User: Which surface of this actinomycete spermidine N(1)-acetyltransferase does the 65-residue minibinder cover?

Target: MTDPHILLPGQRVSLAMPDRDHLPDYHRWENDPGTILGFGTQVPQSWEVRAGGWEAAGRNRDFPQFEVITTEERTPVGLTTLQIDSAVRTAEYVILLAPEVRGQGLATEATALTLRWAFEYAALRMVWLKVLEPNAAGLTAYEKAGFKPAGRLRQSGYWRGRPCDELLMDAVAEDFPATP

Starting binder: VLDIPLSFVDDEPDGLYRKKTIVSYDDRRTRRRYVGAVLRVDEETLTVYFPDRRPFGPPIRVRRN

Backbone model:
């Protein structure tokens, strides 16, 4: 068994490659009620569906995924992903943290590391995301990581059974000069 | 049920879809390439899971052509 290794080191969290042995953790995080609420009206997925997608996800070079680990303990605590439009070198960003580590400021660093990969290593020009307007914690984390408001999609989401707006945010490469 | 043009990612000399067959398609509107796995083969449709289409989205049914 090859030891996991860090792709991008951080202070509290680091990015690593996804690990098939951690799929049960990913599946649990994805089906947690707090996750479903934060992404809107997602339906829980069966284990068979989630595991069945493992190889396909690894076969798509326009869909890089990263495991978020704690830097000291090397504990898996989340996933980040980019969905790349390779023709124009932009991507949509998604992050998921384990429920037990939410609210500790880890999303900001995990997001910043993923943006560093996007801009310095993948040479993307821009990264964007959607966030439900009532998701104040997500908004705060994304702003601290360097995302700026880019727009609003009216009545496009659901929060606690009611329609809500989705906010668009973006980050552009010129705002993130390369780290020496 | 969707009409999308699936391609095989690996060589399939008999051209048959099976459980775990890896398929792809290019969406001209989004300019994205999606890669998914066949979960079930039915007489007229396939059930395919594309992890890259929507975060945590369900499998979709695709018409067999």
């Amino acid at each position: 068994m090859t030891d996991p290794h860090i792709l991008l080191p951080g202070q509290r969290v680091s990015l690593a490659m996804p690990d098939r042995d951690h799929l049960p953790d990913y599946h649990r995080w994805e089906n947690d009620p707090g996750t479903i609420l934060g992404f809107g009206t997602q339906v829980p997925q069966s284990w068979e569906v989630r595991a069945g997608g493992w190889e396909a996800a690894g076969r798509n070079r326009d869909f890089p995924q990263f495991e978020v680990i704690t830097t000291e303990e090397r504990t898996p605590v989340g996933l980040t992903t980019l969905q790349i439009d390779s023709a124009v070198r932009t991507a949509e960003y998604v992050i998921l943290l384990a429920p037990e580590v939410r609210g500790q400021g880890l999303a900001t660093e995990a997001t910043a590391l993923t943006l560093r990969w996007a801009f310095e290593y993948a040479a993307l020009r821009m990264v964007w995301l959607k966030v439900l307007e009532p998701n104040a914690a997500g908004l705060t984390a994304y702003e601290k990581a360097g995302f700026k408001p880019a727009g609003r999609l009216r009545q496009s989401g659901y929060w606690r059974g009611r329609p809500c707006d989705e906010l668009l945010m973006d980050a552009v490469a010129e705002d993130f000069p390369a780290t020496p | 049920v969707l009409d999308i043009p699936l391609s095989f990612v690996d060589d399939e000399p008999d051209g048959l879809y099976r459980k775990k067959t890896i398929v792809s398609y290019d969406d001209r509107r989004t300019r994205r390439r999606y890669v998914g796995a066949v979960l079930r083969v039915d007489e007229e449709t396939l059930t395919v899971y594309f992890p890259d289409r929507r975060p945590f989205g369900p499998p979709i049914r695709v018409r067999r052509n």

Model: It covers the target's helix around Val49 to Arg59, the flanking loops, and strands bearing Gln83, Asp85 and Glu92. All structures and binding effects here are computed, not measured.

User: The first candidate puts arginine in place of binder Lys19, which pairs with target Glu48, and serine in place of Tyr49, which hydrogen-bonds to target Gln45 and covers Val49 and Gly53. What happens?

Model: Predicted binding is weaker, so the start remains the working design. Arg19 finds no steady partner, and Ser49 is probably too short to replace the ring.

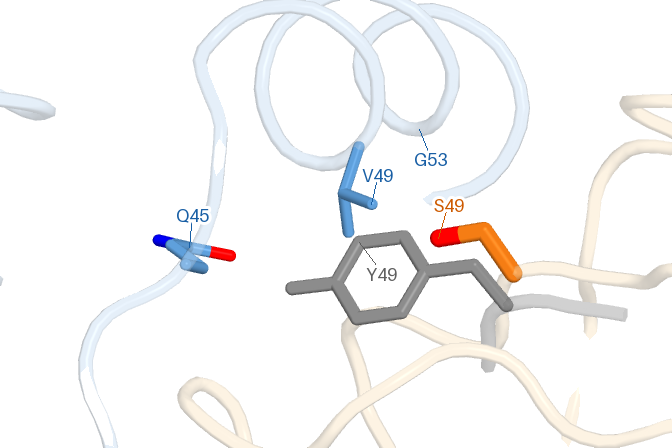
Serine in place of Tyr49 near Gln45, Val49 and Gly53, with old side chains gray, new ones orange and target residues blue. Each close-up shows one of several predicted models, with close polar atoms joined by dashes; the text goes by what most predictions agree on, which may be fewer bonds.

User: What about histidine in place of both Arg32 and Asp52, tryptophan for Tyr34 and aspartate for Pro58? On the target, Arg32 engages Gln83 and Glu92, and Asp52 meets Asn60, Phe63 and Gln83; the others graze Asn60 and Gln45.

Model: This candidate comes out far behind in the prediction. The new rings all reach target Phe63, which apparently cannot offset the lost polar contacts.

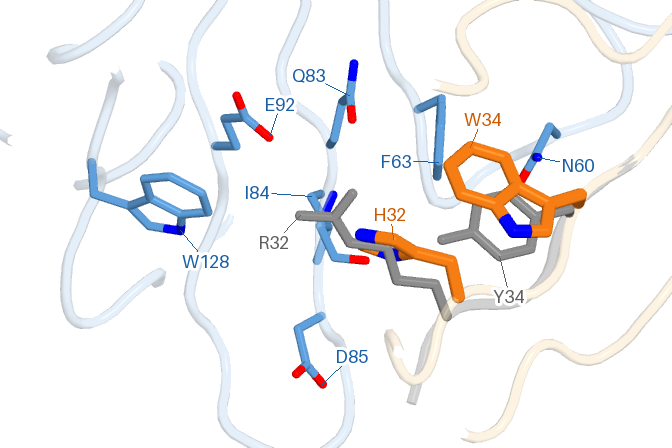
Histidine at 32 and tryptophan at 34, near Phe63, Gln83 and Glu92.

User: Next come threonine in place of Ala37, phenylalanine for Pro51, and arginine for Phe56 and Asn65. Ala37 and Pro51 face the target helix, Phe56 touches target Glu30, Phe39 and Leu96, and Asn65 is free.

Model: They are predicted to destabilize the complex severely. No reliable arrangement emerges, leaving the cause unclear.

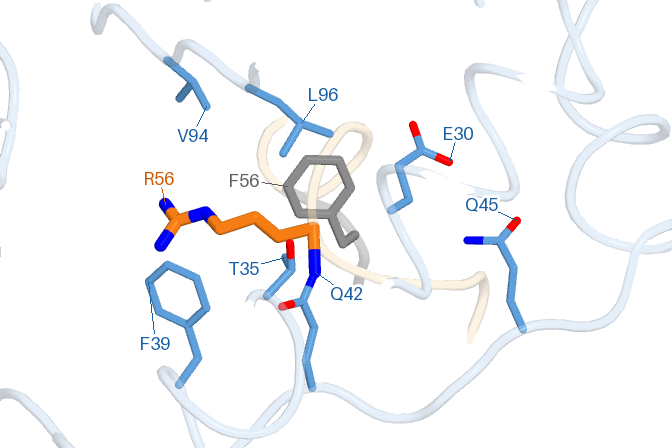
Arginine in place of Phe56, near Glu30, Phe39 and Leu96.

User: And asparagine alone in place of Asp52, the loop residue beside target Asn60, Phe63 and Gln83?

Model: The modelled interaction gets stronger, and this becomes the working design. Asn52 keeps Phe63 and gains packing and a hydrogen bond with Gln83. A neutral amide may suit this spot because it can donate hydrogen bonds as well as accept them.

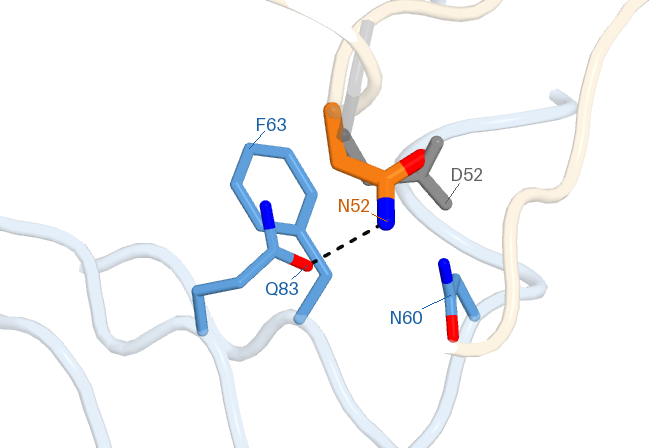
Asparagine in place of Asp52, near Asn60, Phe63 and Gln83.

User: Suppose glutamate goes in place of Asp10, lysine replaces Arg33, tyrosine Phe56 and leucine Pro59. The old residues contact target Arg59, Asn60, Gln42 and Val49, respectively.

Model: Predicted binding is much weaker. Glu10 and Lys33 preserve their contacts, but Tyr56 loses its partner and Leu59 only skims Val49, so the loop mutations are the likelier cause.

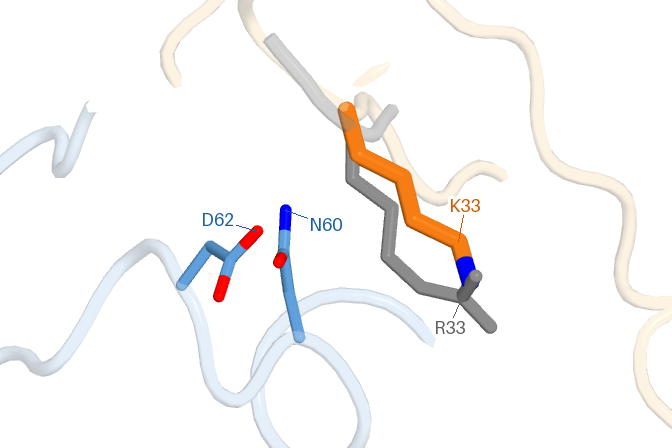
Lysine in place of Arg33, near Asn60 and Asp62.

User: How about asparagine in place of Phe56, which rests against target Gln42, with arginine for the unengaged Pro58?

Model: The pair is expected to enhance affinity, and both join the working design. Asn56 forms a backbone-to-backbone hydrogen bond with target Thr41, while Arg58 lies against Val43. Perhaps the two loops can now sit closer, though neither mutation can be credited alone.

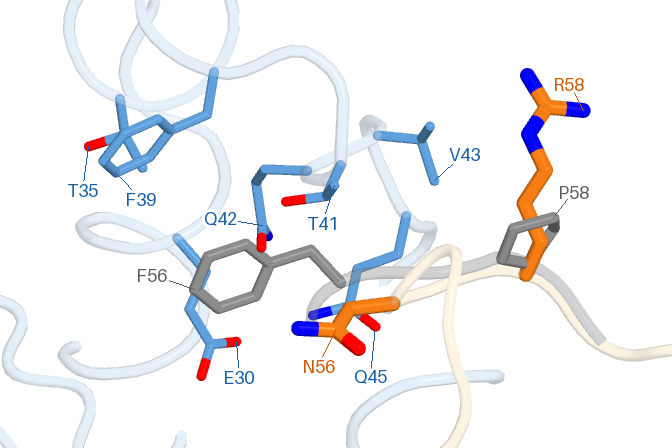
Asparagine at 56 and arginine at 58, near Thr41, Gln42 and Val43.

User: Now take leucine in place of Ile22, histidine for Arg31, methionine for Arg54 and glutamate for Arg58. On the target, Ile22 touches Glu55 and Ala56, Arg31 pairs with Asp85, Arg54 pairs with Glu92, and Arg58 meets Val43.

Model: The modelled interaction gets far weaker. Leu22 keeps its helix contacts, but both salt bridges vanish, plausibly because these acidic target residues need positive partners.

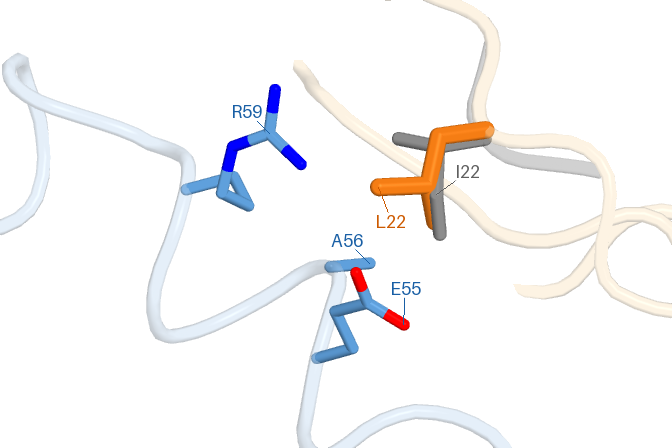
Leucine in place of Ile22, near Glu55, Ala56 and Arg59.

User: What of phenylalanine in place of Arg32, the partner of target Gln83 and Glu92? With it come asparagine for Asp26, glutamate for Asp42 and glutamine for Asn65, all at positions without steady contacts.

Model: This candidate comes out ahead in the prediction, and all four carry forward. Phe32 nestles against target Phe63, Gln83 and Ile84, while the others stay unengaged. Nonpolar packing probably outweighs the lost salt bridge, although the mutation is not tested alone.

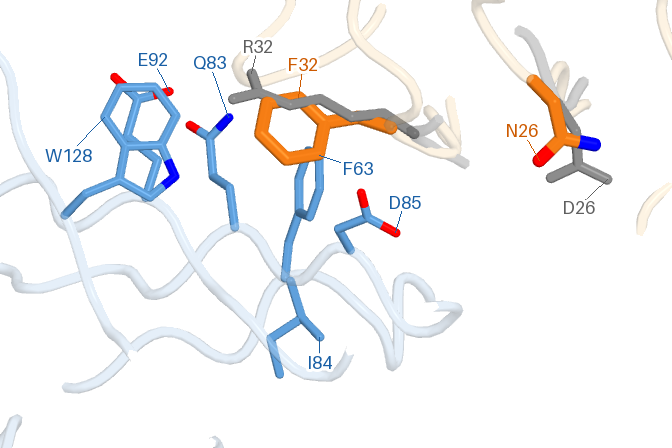
Phenylalanine at 32 and asparagine at 26, with target Phe63, Gln83 and Ile84.

User: Binder Gly57 brushes the target loop from Gln42 to Gln45. What does proline in its place do?

Model: It is expected to reduce affinity sharply. Pro57 gains a backbone hydrogen bond to Gln45, but binder Tyr49, Arg54 and Pro55 lose contacts with that loop. Proline may forbid a shape that glycine allows.

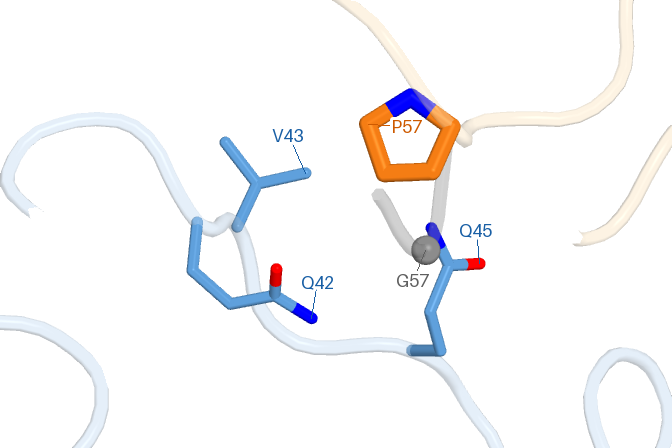
Proline in place of Gly57, near Gln42, Val43 and Gln45.

User: And tryptophan in place of both Asn56, now hydrogen-bonded to target Thr41, Gln42 and Val43, and Pro59, which touches target Val49?

Model: The prediction puts this far behind the working design. Trp56 reaches target Glu30, Phe39 and Val94 but gives up the backbone pairing, and Trp59 scarcely meets Val49. Bulk seems a poor substitute for a close fit between loops.

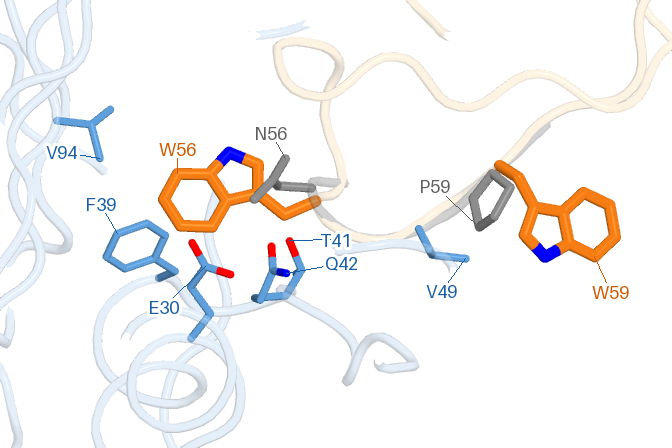
Tryptophan at 56 and 59, near Phe39, Thr41, Gln42 and Val49.

User: What about just valine in place of Arg31, on the strand facing target Asp85?

Model: Predicted binding is much weaker. Short, uncharged Val31 hardly reaches Asp85, and some loop contacts also slip. This single mutation suggests that the salt bridge is an important anchor.

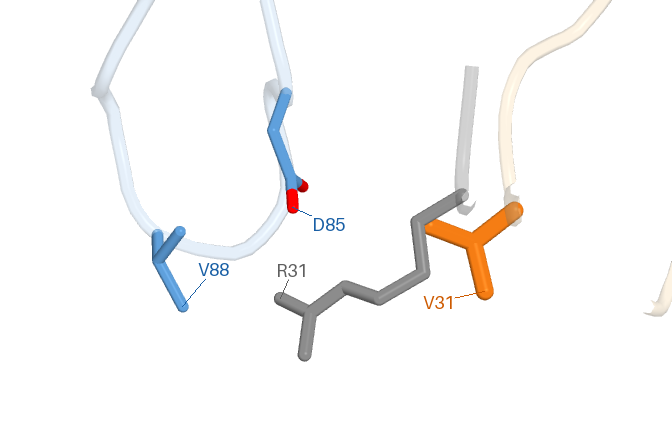
Valine in place of Arg31, near Asp85 and Val88.

User: Then consider methionine in place of that Arg31, with glycine for Lys19, which currently has no steady partner.

Model: Together they are predicted to destabilize the complex greatly, and no dependable pose appears. Methionine has length but no charge, so losing the Asp85 pairing may again matter, though Gly19 could contribute.

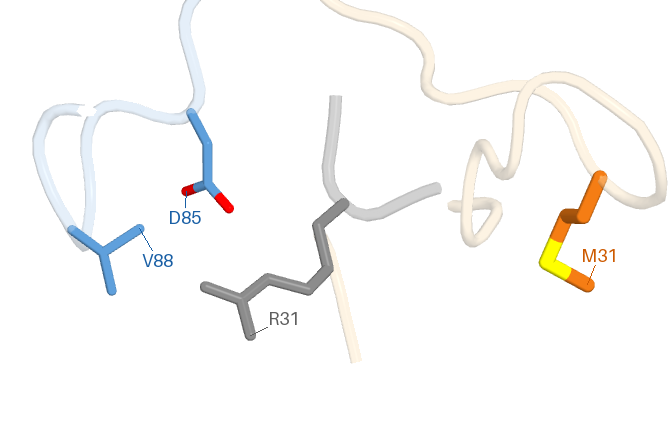
Methionine in place of Arg31, overlaid on the working design's pose near Asp85 and Val88.

User: How does methionine in place of Ile22 fare with glutamine for Arg54? Ile22 lies against target Glu55 and Ala56; Arg54 touches Thr41 and pairs with Glu92.

Model: The modelled interaction weakens greatly. Met22 keeps the helix contacts and adds target Arg59, but Gln54 loses both partners. As with methionine at 54, the missing charge is a likely cause.

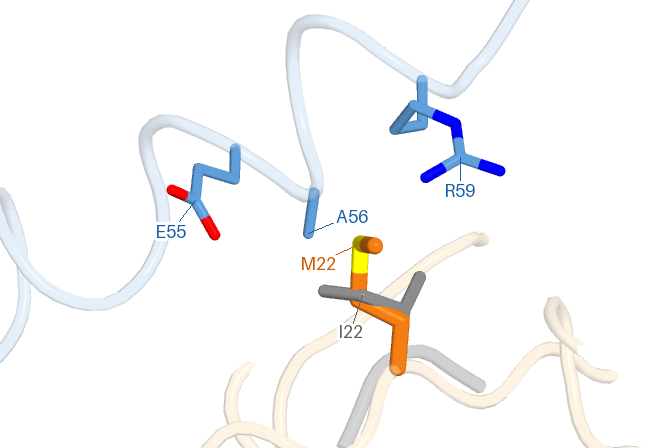
Methionine in place of Ile22, near Glu55, Ala56 and Arg59.

User: Binder Gly36 and Ala37 lightly touch the target helix around Ala56. What if phenylalanine and leucine take their respective places?

Model: Affinity is expected to fall steeply, with no trustworthy placement of the binder. Larger side chains may crowd the helix or disturb the binder's fold.

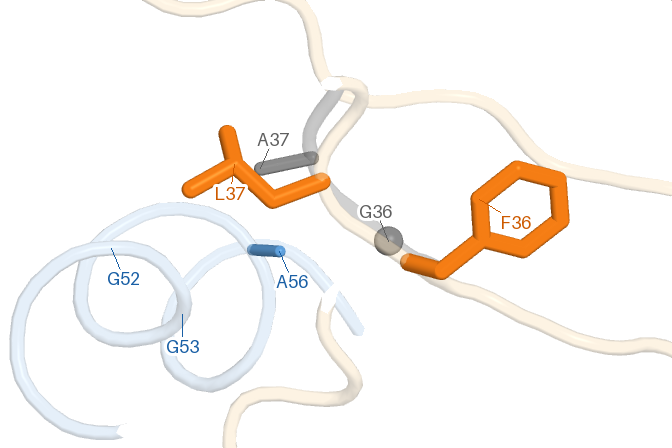
Phenylalanine at 36 and leucine at 37, overlaid on the working design's pose near Gly52, Gly53 and Ala56.

User: And phenylalanine in place of Val35, which sits against target Ala56 and Asn60?

Model: It comes out far behind in the prediction. Phe35 keeps those contacts and adds target Arg59, but binder Arg31, Arg54 and Pro55 lose packing. The ring may push the binder out of position.

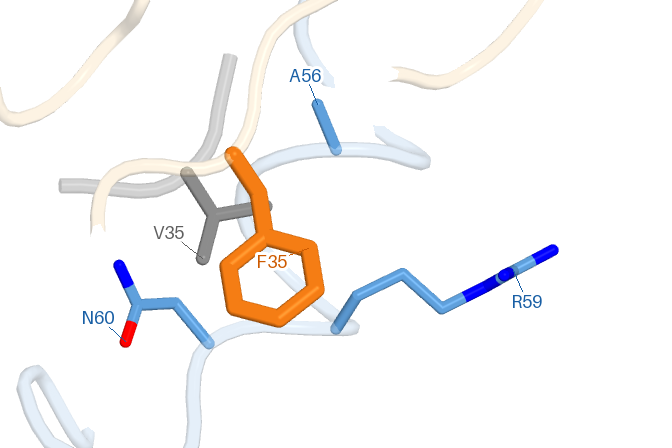
Phenylalanine in place of Val35, near Ala56, Arg59 and Asn60.

User: What about alanine in place of Asp10 and Gly57, phenylalanine for Lys19 and histidine for Tyr49? Asp10 pairs with target Arg59, Gly57 skims the Gln42 loop, Lys19 is free, and Tyr49 meets Gln45, Val49 and Gly53.

Model: Predicted binding is far weaker. Without a credible bound structure, the loss cannot be traced to any one mutation.

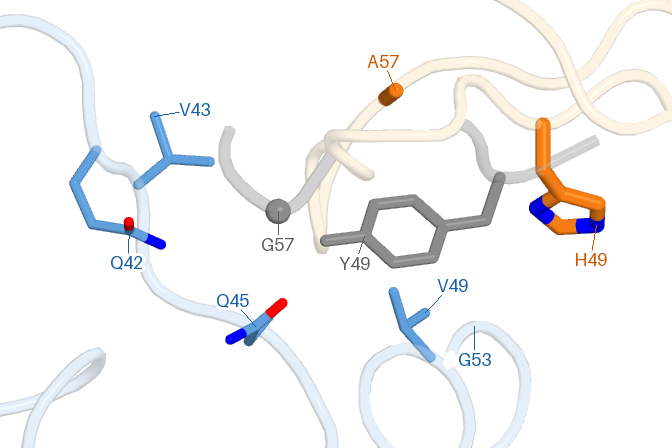
Histidine at 49 and alanine at 57, overlaid on the working design's pose near Gln45, Val49 and Gly53.

User: Which design is best overall?

Model: The one carrying Asn26, Phe32, Glu42, Asn52, Asn56, Arg58 and Gln65. It comes out far ahead of the start, with a confidently predicted interface.

Final binder: VLDIPLSFVDDEPDGLYRKKTIVSYNDRRTRFRYVGAVLRVEEETLTVYFPNRRPNGRPIRVRRQ

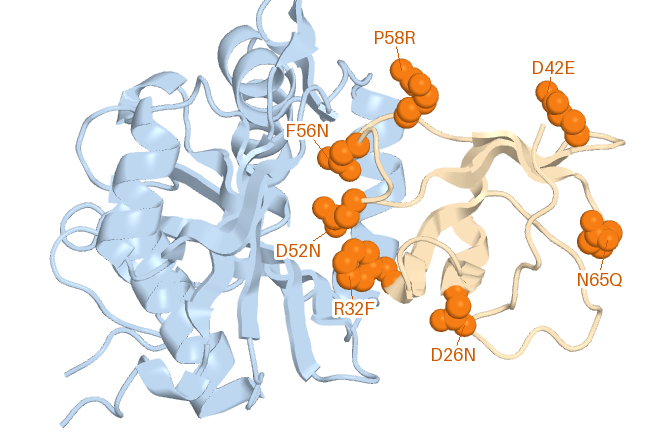
The final complex, with the target pale blue, the binder pale orange and mutated side chains as orange spheres.

User: What does this target want from a binder?

Model: The predictions favor arginines at binder positions 31 and 54, facing target Asp85 and Glu92, and retain an acidic residue at 10 opposite Arg59. Around target Phe63, they favor phenylalanine at 32 and neutral asparagine at 52. Along the helix, they favor compact Val35, Gly36 and Ala37, with Tyr49 covering target Val49 and Gly53. Against the Thr41 to Gln45 loop, they favor a small polar residue at 56 followed by glycine.

They argue against removing those arginines, stiffening position 57, or adding bulk at 35 to 37, 56 or 59. The evidence is clearest at 31, 35, 52 and 57, where mutations are tested singly.